# An antibody Fv against a DUF2158 domain-containing protein

The target was a DUF2158 domain-containing protein from Flavobacteriales.

Target sequence: MKTKEINIGDKIFHKSNSTIVWVVERITDDEVSCSTVIKETLEQKKETFTITSIEKCSEPTFYVSKRTNNNRY

Starting Fv, numbered sequentially along each chain: VH: EVKLEESGAELVRPGASVTLSCAASGYSFASSQMHWVKQPPVGGLEWIGTLYVEDGETAYNQNFKGRATLTADKSSSTAYMELRSLTSEDSAVYYCTRASLLVSEEGYSWPLNYWGQGTSVTVSS VL: DIQMTQSPSSLSASLGGKVTITCQSSQDISKYIGWYQHKPGKGPRLLIHYASSLLPDIPSRFSGSGSGRDYSFSISNLEPEDTATYYCLQDYTRVYTFGAGTKLELK

This is the structural model for those sequences.
Amino acid sequence: MKTKEINIGDKIFHKSNSTIVWVVERITDDEVSCSTVIKETLEQKKETFTITSIEKCSEPTFYVSKRTNNNRY
Amino acid sequence: EVKLEESGAELVRPGASVTLSCAASGYSFASSQMHWVKQPPVGGLEWIGTLYVEDGETAYNQNFKGRATLTADKSSSTAYMELRSLTSEDSAVYYCTRASLLVSEEGYSWPLNYWGQGTSVTVSS
Amino acid sequence: DIQMTQSPSSLSASLGGKVTITCQSSQDISKYIGWYQHKPGKGPRLLIHYASSLLPDIPSRFSGSGSGRDYSFSISNLEPEDTATYYCLQDYTRVYTFGAGTKLELK
Repeated sequence: MKTKEINIGDKIFHKSNSTIVWVVERITDDEVSCSTVIKETLEQKKETFTITSIEKCSEPTFYVSKRTNNNRY
Repeated sequence: EVKLEESGAELVRPGASVTLSCAASGYSFASSQMHWVKQPPVGGLEWIGTLYVEDGETAYNQNFKGRATLTADKSSSTAYMELRSLTSEDSAVYYCTRASLLVSEEGYSWPLNYWGQGTSVTVSS
Repeated sequence: DIQMTQSPSSLSASLGGKVTITCQSSQDISKYIGWYQHKPGKGPRLLIHYASSLLPDIPSRFSGSGSGRDYSFSISNLEPEDTATYYCLQDYTRVYTFGAGTKLELK
């Protein structure tokens, strides 16, 4: 999908480090303010990125299913 | 789902004012941009202005500056447009529309991605 | 305010054909232009943003191009549902400007 919409609550990453997932908290004309929790320290971090420096995380494909003991995701 | 529900049709007299409303749901209204667009019965679409809901900043088409006022109520997620000193040339359908941040590999922009159903305003003597 | 000169004002075309609509801005708008479809009784529909980027669910027979002040929008393999008025809209500045529109009729 070529075009993606960015909204508050979306998961994004900075193009320089796709291993850290950020959640969008605020959007201005040219910047996105976001937060993450650093897995190793459990600290919350906040950053502001230019829109050109981020990408929206791909949404997972999943089937609608009832949760069971044998359910696989 | 993003929904923009506009107020009902208005019949007003020349020289009066009208206030149109646009109730938003399905997204973060408080951190959004709400735009207003005029569709006259003859001619093309005309952009009126935008409101940045978070801080209340506005930008207006020069043709409407001084006659249009854009406001919002964050608690009810409702945007408003007041249009003053109405003439028959203001008879039109008025849309509220939300700009979205859209990003592609080529770049990004803030196009008008979601539209209300429109409110008809008739100015008659 | 930035002016957007859209042409032609109307077009008549055959099913399966191709049409091209142009917009020229009064200054460089750096591809900050969108293309909209407007049918009577409905709100406008965004088709293309940033000059050439299609929205999800918009068929690839719609296309846009251009840079600087000169922009084009094309519909190939025309279908009956393409009868509408089409607009360009610049979003380069906070004050947006529509082109005058192009009414497309299929014959």

Every structure and binding outcome here was predicted by computation, and none was measured.

## The Asp29 loop and the Ile51 helix of the target

In round 1, changing heavy-chain Gln33 to Arg was predicted to make the Fv bind better. The glutamine, in CDR-H1, had only grazed target Asp29. Arginine, longer and positively charged, lay against that aspartate, formed a salt bridge with it and hydrogen-bonded to the backbone of target Thr28, which probably explained the gain. Heavy-chain Leu101 also picked up target Ile27, while heavy-chain Trp110 let go of Asp29. This design became the running best.

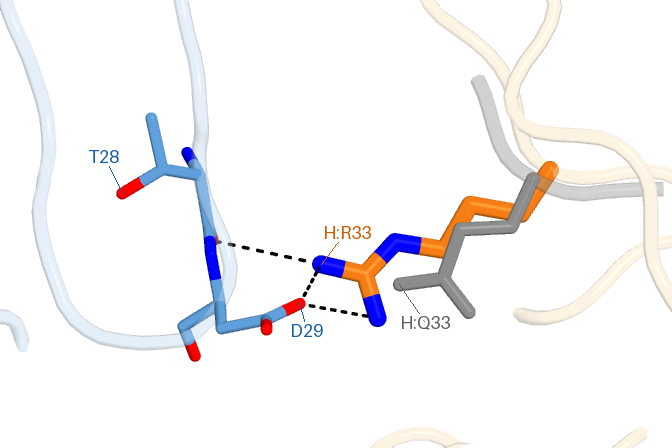
Heavy-chain Gln33 to Arg beside target Thr28 and Asp29, with the old side chain in gray, the new one in orange and target residues in blue. Throughout, dashed lines are the polar contacts of just the one model drawn; the text follows the consensus of the predictions, so the two can differ.

Round 2 changed heavy-chain Tyr108 to Asp, and the bottom line was far poorer predicted binding. The CDR-H3 tyrosine had covered target Asp30, Ile51 and Thr52, whereas aspartate reached only Ile51. A small, charged group was probably a poor substitute for a broad ring on this partly nonpolar patch. The contact between heavy-chain Leu101 and target Ile27 also disappeared, and the edit was dropped.

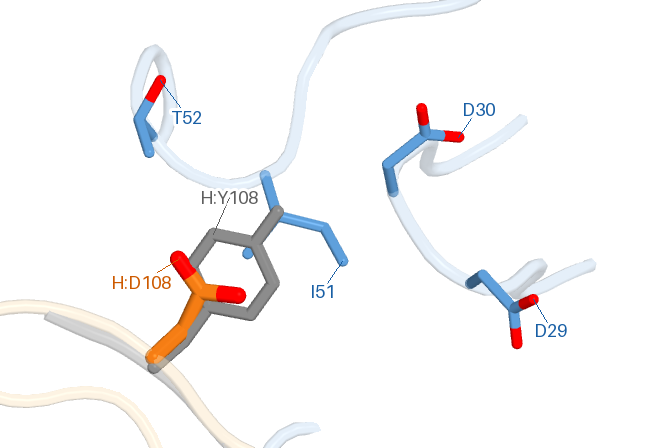
Heavy-chain Tyr108 to Asp, with target Asp29, Asp30, Ile51 and Thr52.

Round 3 evaluated heavy-chain Asp55 to Ser together with light-chain Arg94 to Lys, and the computed call was roughly neutral. Position 55, in CDR-H2, had no lasting target contact with either residue. In CDR-L3, lysine failed to keep the salt bridge from Arg94 to target Asp29. That bridge seemed dispensable, perhaps because heavy-chain Arg33 already paired with the same aspartate. Neither edit was kept.

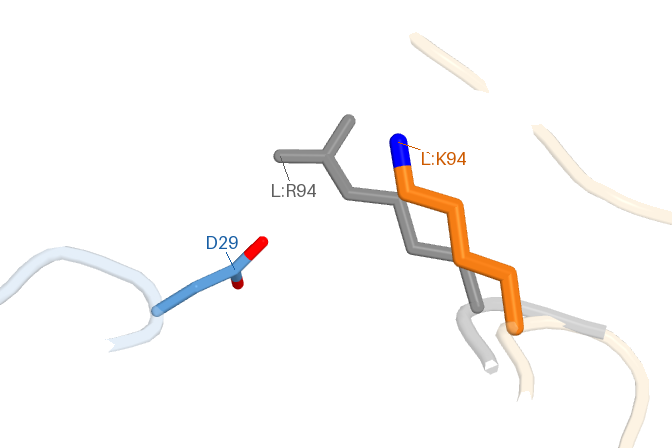
Light-chain Arg94 to Lys, with target Asp29.

## The target's Ile8 and the surrounding loops

In the round 4 variant, heavy-chain Ser28 to Thr with heavy-chain Glu105 to Gln, predicted recognition of the target was about equal to that of the running best. Threonine rested against target Ile8 from CDR-H1, just as serine had. In CDR-H3, Glu105 had lain against target Met1, while glutamine only brushed target Lys2. The pair offered no advantage and was set aside.

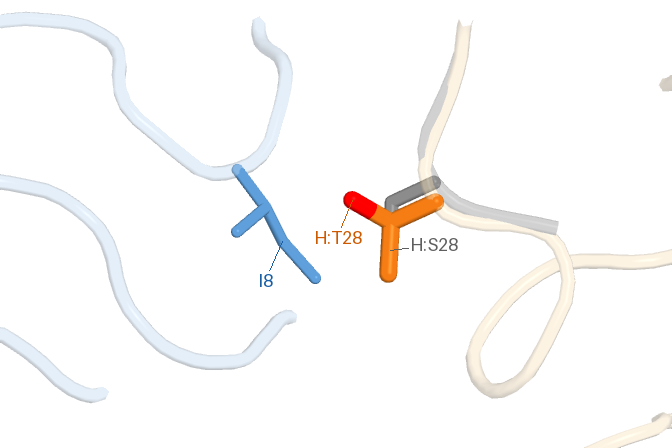
Heavy-chain Ser28 to Thr, with target Ile8.

Round 5 changed heavy-chain Ser28 to Asn, and the Fv was predicted to bind much as before. Asparagine preserved the contact with target Ile8 and added nothing, as might be expected of a polar group beside a side chain that cannot form hydrogen bonds. Ser28 stayed.

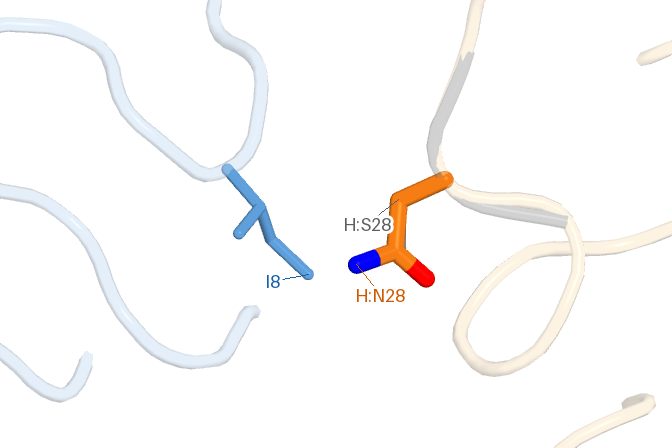
Heavy-chain Ser28 to Asn, with target Ile8.

For round 6, heavy-chain Tyr108 to Ala with light-chain Ser53 to Thr, the prediction was much poorer binding. Alanine kept target Ile51 but lost Asp30 and Thr52, while position 53, in CDR-L2, skimmed target Thr3 before and after. Smaller shifts included a new hydrogen bond from heavy-chain Tyr52 to target Asp29 and the loss of the heavy-chain Ser28 contact with target Ile8.

The edits were not separated, but the resemblance to round 2 pointed to the missing ring. Since alanine is uncharged, lost surface coverage was a better common explanation than charge. Both edits were discarded.

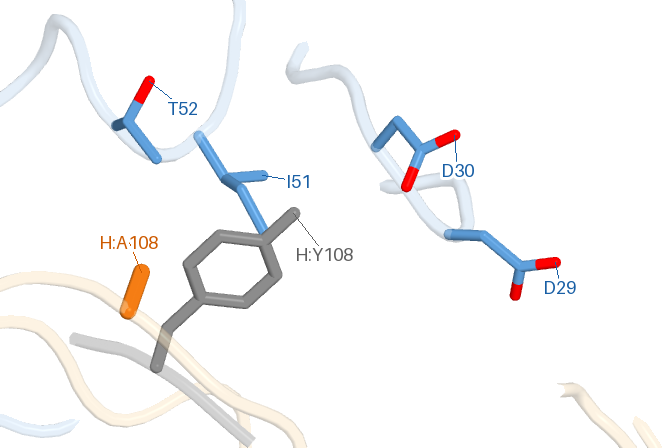
Heavy-chain Tyr108 to Ala, with target Asp29, Asp30, Ile51 and Thr52.

Round 7 tested heavy-chain Ser31 to Pro, and the computed effect on binding was unfavorable. Proline still touched target Ile8, as serine had, but heavy-chain Glu54 lost its salt bridge to target Arg26. Proline restricts the backbone and lacks an amide hydrogen, so it may have disturbed CDR-H1 and, through it, the neighboring CDR-H2. Ser31 was retained.

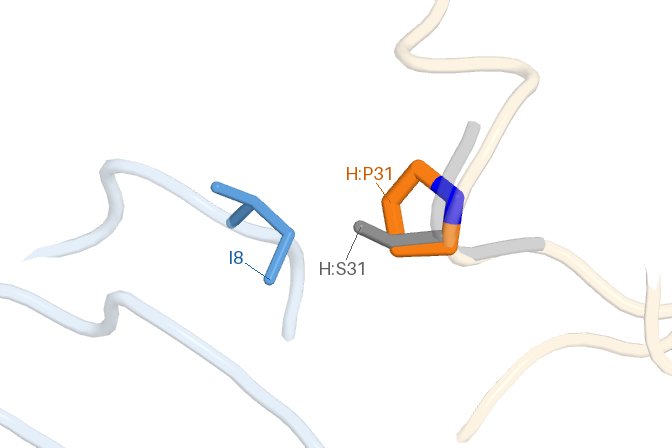
Heavy-chain Ser31 to Pro, with target Ile8.

In round 8, with heavy-chain Ser28 to Leu and light-chain Arg94 to Tyr, predicted recognition fell far below that of the running best. Leucine maintained the contact with target Ile8. Tyrosine lay against target Asp29 and replaced the salt bridge with a hydrogen bond. These contacts did not explain so large a drop, especially as the same bridge had been lost at little apparent cost in round 3. Neither edit could be singled out, and neither was kept.

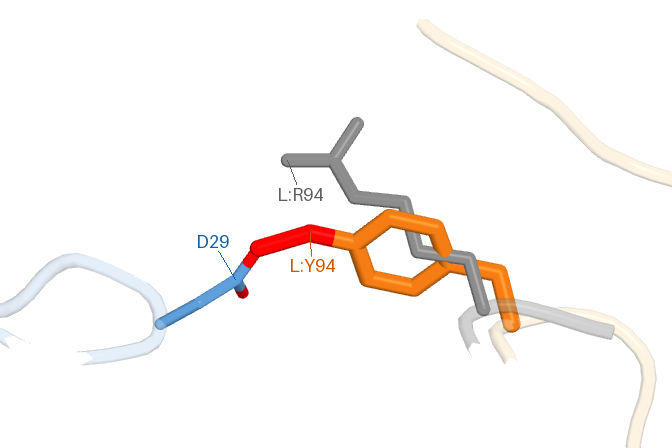
Light-chain Arg94 to Tyr, with target Asp29.

## CDR-H3 and CDR-H2 at the target's N-terminal stretch and Asp29

In round 9, changing heavy-chain Val103 to Ser was predicted to weaken binding. Both residues made a backbone-to-backbone hydrogen bond with target Lys4, and serine even added a contact with target Ile6, so the contacts alone gave no reason for the decline. One possibility is that valine, which favors an extended backbone, helped hold CDR-H3 in shape for pairing with the target. Valine stayed.

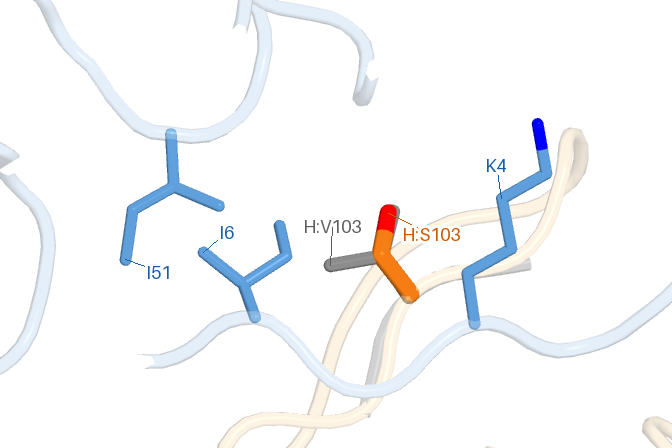
Heavy-chain Val103 to Ser, with target Lys4, Ile6 and Ile51.

The bottom line on round 10, heavy-chain Tyr52 to Phe, was essentially unaffected binding in the prediction. Both rings made only glancing contact with target Asp29 from CDR-H2, suggesting that the tyrosine hydroxyl contributed little. The edit was not adopted.

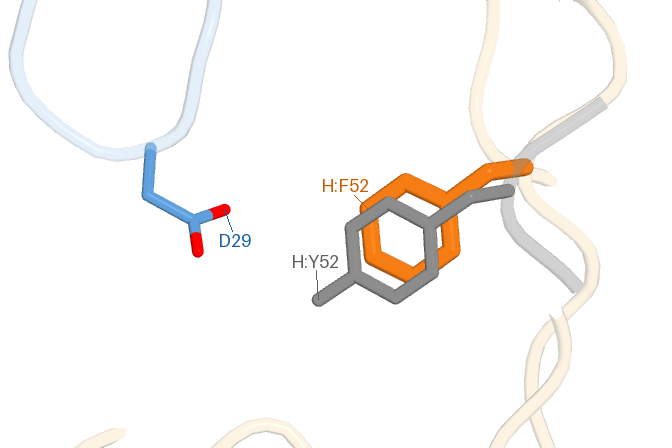
Heavy-chain Tyr52 to Phe, with target Asp29.

Round 11 combined heavy-chain Tyr52 to Leu with heavy-chain Leu102 to Trp, and the computed call was about neutral. Leu52 gave up the faint contact with target Asp29. In CDR-H3, tryptophan added target Lys4 to the Thr3 and Glu5 that Leu102 had covered. Heavy-chain Val103 gained a backbone hydrogen bond to target Thr3 and a contact with Ile6, and heavy-chain Ser104 also reached Thr3, but light-chain Leu54 lost its backbone hydrogen bond to that threonine. Gains and losses may have cancelled, and the running best was unchanged.

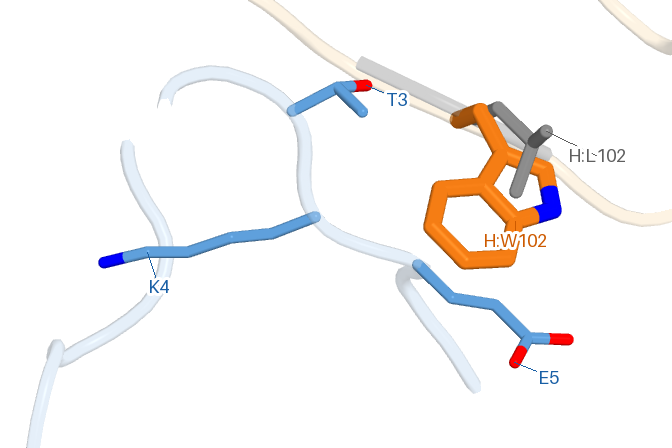
Heavy-chain Leu102 to Trp, with target Thr3, Lys4 and Glu5.

## CDR-L3 and the rim of the interface

In the round 12 variant, light-chain Tyr92 to Lys with light-chain Thr93 to Asn, predicted recognition improved over the running best. Neither CDR-L3 position held a steady target contact before or after, so direct contacts could not explain the gain. The added positive charge might have suited the target's acidic Asp29 loop, or the edits might have adjusted how CDR-L3 supported its neighbors. Neither edit was tested alone.

Heavy-chain Leu101 lost target Ile27 here, as it had in several neutral and poorer variants, so that contact was a poor guide to outcome. Both edits were carried forward in the new running best.

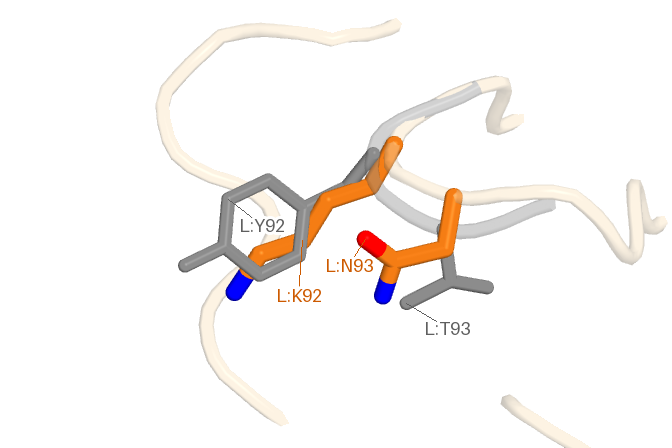
Light-chain Tyr92 to Lys and Thr93 to Asn, with no target residue near enough to be drawn.

Round 13 paired heavy-chain Ser28 to Asn with light-chain Arg94 to Lys, and the Fv was predicted to bind about as well as the running best. Asparagine again took over the contact with target Ile8. Arg94 no longer had a stable target contact in this background, and lysine only grazed target Asp29, so there was little to lose. Neither edit was kept.

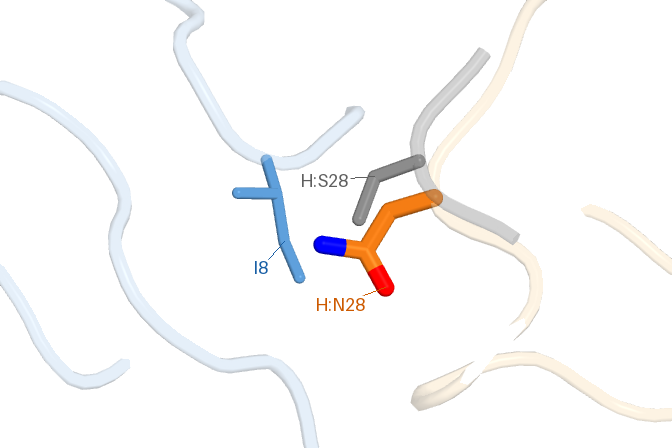
Heavy-chain Ser28 to Asn, with target Ile8.

## Around the target's Asp29, Glu5 and N-terminus

Round 14 made two heavy-chain edits, Arg33 to Phe and Tyr114 to Asp, and predicted binding came out far poorer. Phenylalanine could lie against target Asp29 but could not form arginine's salt bridge. In CDR-H3, Tyr114 had covered target Glu5 and hydrogen-bonded to it, whereas aspartate put a second negative charge close by.

New hydrogen bonds from heavy-chain Ser31 and Tyr52 to the backbone of target Ile27 did not compensate, nor did a renewed contact between heavy-chain Trp110 and target Asp29. Both edits plausibly hurt by spoiling a match with an acidic residue, though their shares were unknown. They were discarded.

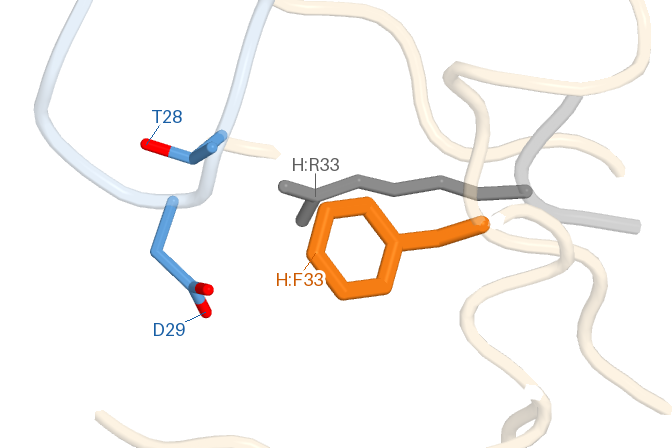
Heavy-chain Arg33 to Phe, with target Thr28 and Asp29.

Round 15 evaluated heavy-chain Asn113 to Leu, and the predicted effect was close to neutral. This CDR-H3 position hardly reached target Glu5 with either side chain, which probably explained why trading polar for nonpolar mattered so little. Asn113 remained.

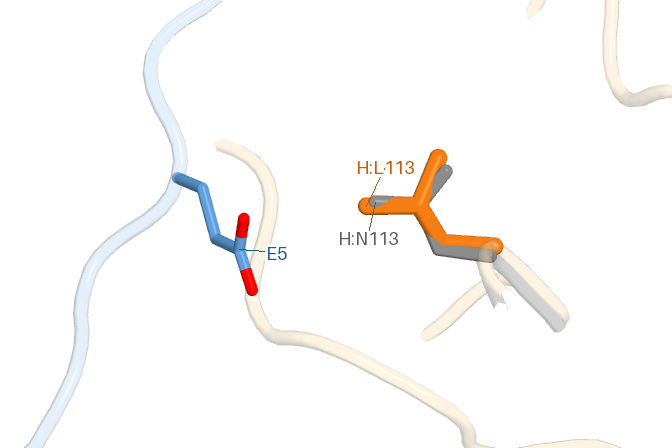
Heavy-chain Asn113 to Leu, with target Glu5.

In round 16, with heavy-chain Val103 to Phe and light-chain Ser53 to Ala, predicted recognition was far poorer than in the running best. Phenylalanine kept the backbone hydrogen bond to target Lys4 and added contacts with target Ile6, Ile51 and Ile54. Ala53 brushed target Met1 as well as Thr3, and heavy-chain Glu106 came to rest against Met1.

The extra nonpolar contact looked attractive and did not account for the loss. Like serine in round 9, phenylalanine lacks valine's branching next to the backbone and may have held the loop less well. However, both variants that changed light-chain Ser53 also fared much worse, so a role for that position could not be excluded. Neither edit was kept.

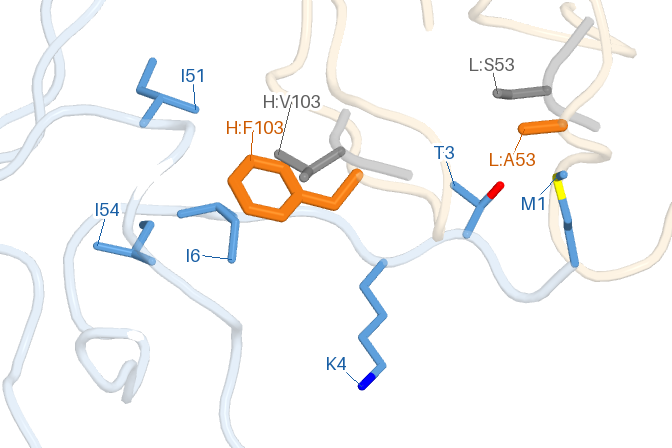
Heavy-chain Val103 to Phe and light-chain Ser53 to Ala, with target Met1, Thr3, Lys4, Ile6, Ile51 and Ile54.

## The complex as a whole

The best design overall came from round 12 and carried heavy-chain Gln33 to Arg, light-chain Tyr92 to Lys and light-chain Thr93 to Asn. It was predicted to bind far better than the starting Fv, with moderate confidence in the modelled interface.

Final Fv: VH: EVKLEESGAELVRPGASVTLSCAASGYSFASSRMHWVKQPPVGGLEWIGTLYVEDGETAYNQNFKGRATLTADKSSSTAYMELRSLTSEDSAVYYCTRASLLVSEEGYSWPLNYWGQGTSVTVSS VL: DIQMTQSPSSLSASLGGKVTITCQSSQDISKYIGWYQHKPGKGPRLLIHYASSLLPDIPSRFSGSGSGRDYSFSISNLEPEDTATYYCLQDKNRVYTFGAGTKLELK

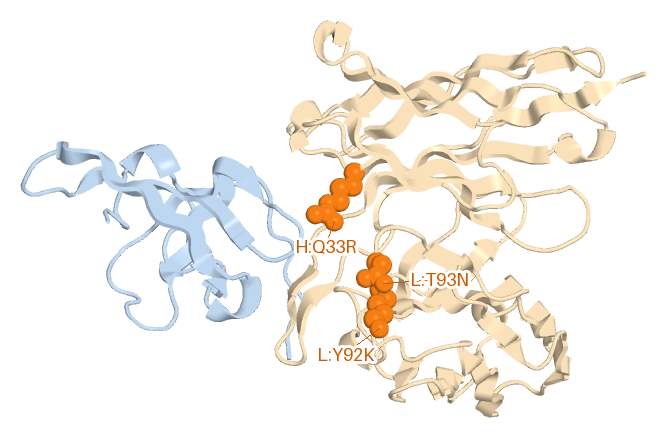
The final complex, with the target in pale blue, the Fv in pale orange and the side chains that differ from the start as orange spheres.

In the predictions, CDR-H3 carried much of the interface. Heavy-chain Leu101 and Val103 paired backbones with target Ile6 and Lys4, while heavy-chain Arg98, Ser100 and Tyr114 met target Glu5 with positive charge and hydrogen bonds. Heavy-chain Trp110 covered target Ile27, heavy-chain Glu54 paired with target Arg26, and light-chain His49, Leu54 and Pro56 gathered around target Thr3. Most of these positions were never varied, so their importance was inferred from contacts.

The predictions favored arginine at heavy-chain 33 opposite target Asp29, the broad tyrosine ring at heavy-chain 108 over target Ile51 and Thr52, and valine at heavy-chain 103. They also favored light-chain Lys92 and Asn93 as a pair, for reasons that remained unclear. Small polar residues at heavy-chain 28 were interchangeable, and heavy-chain 52 and 113 tolerated the substitutions tried.

They argued against small side chains at heavy-chain 108, proline at heavy-chain 31 and, less certainly, negative charge beside target Glu5 or the pairing of heavy-chain Leu28 with light-chain Tyr94. On this target, matched charges and an intact CDR-H3 appeared to matter more for predicted binding than added contacts did.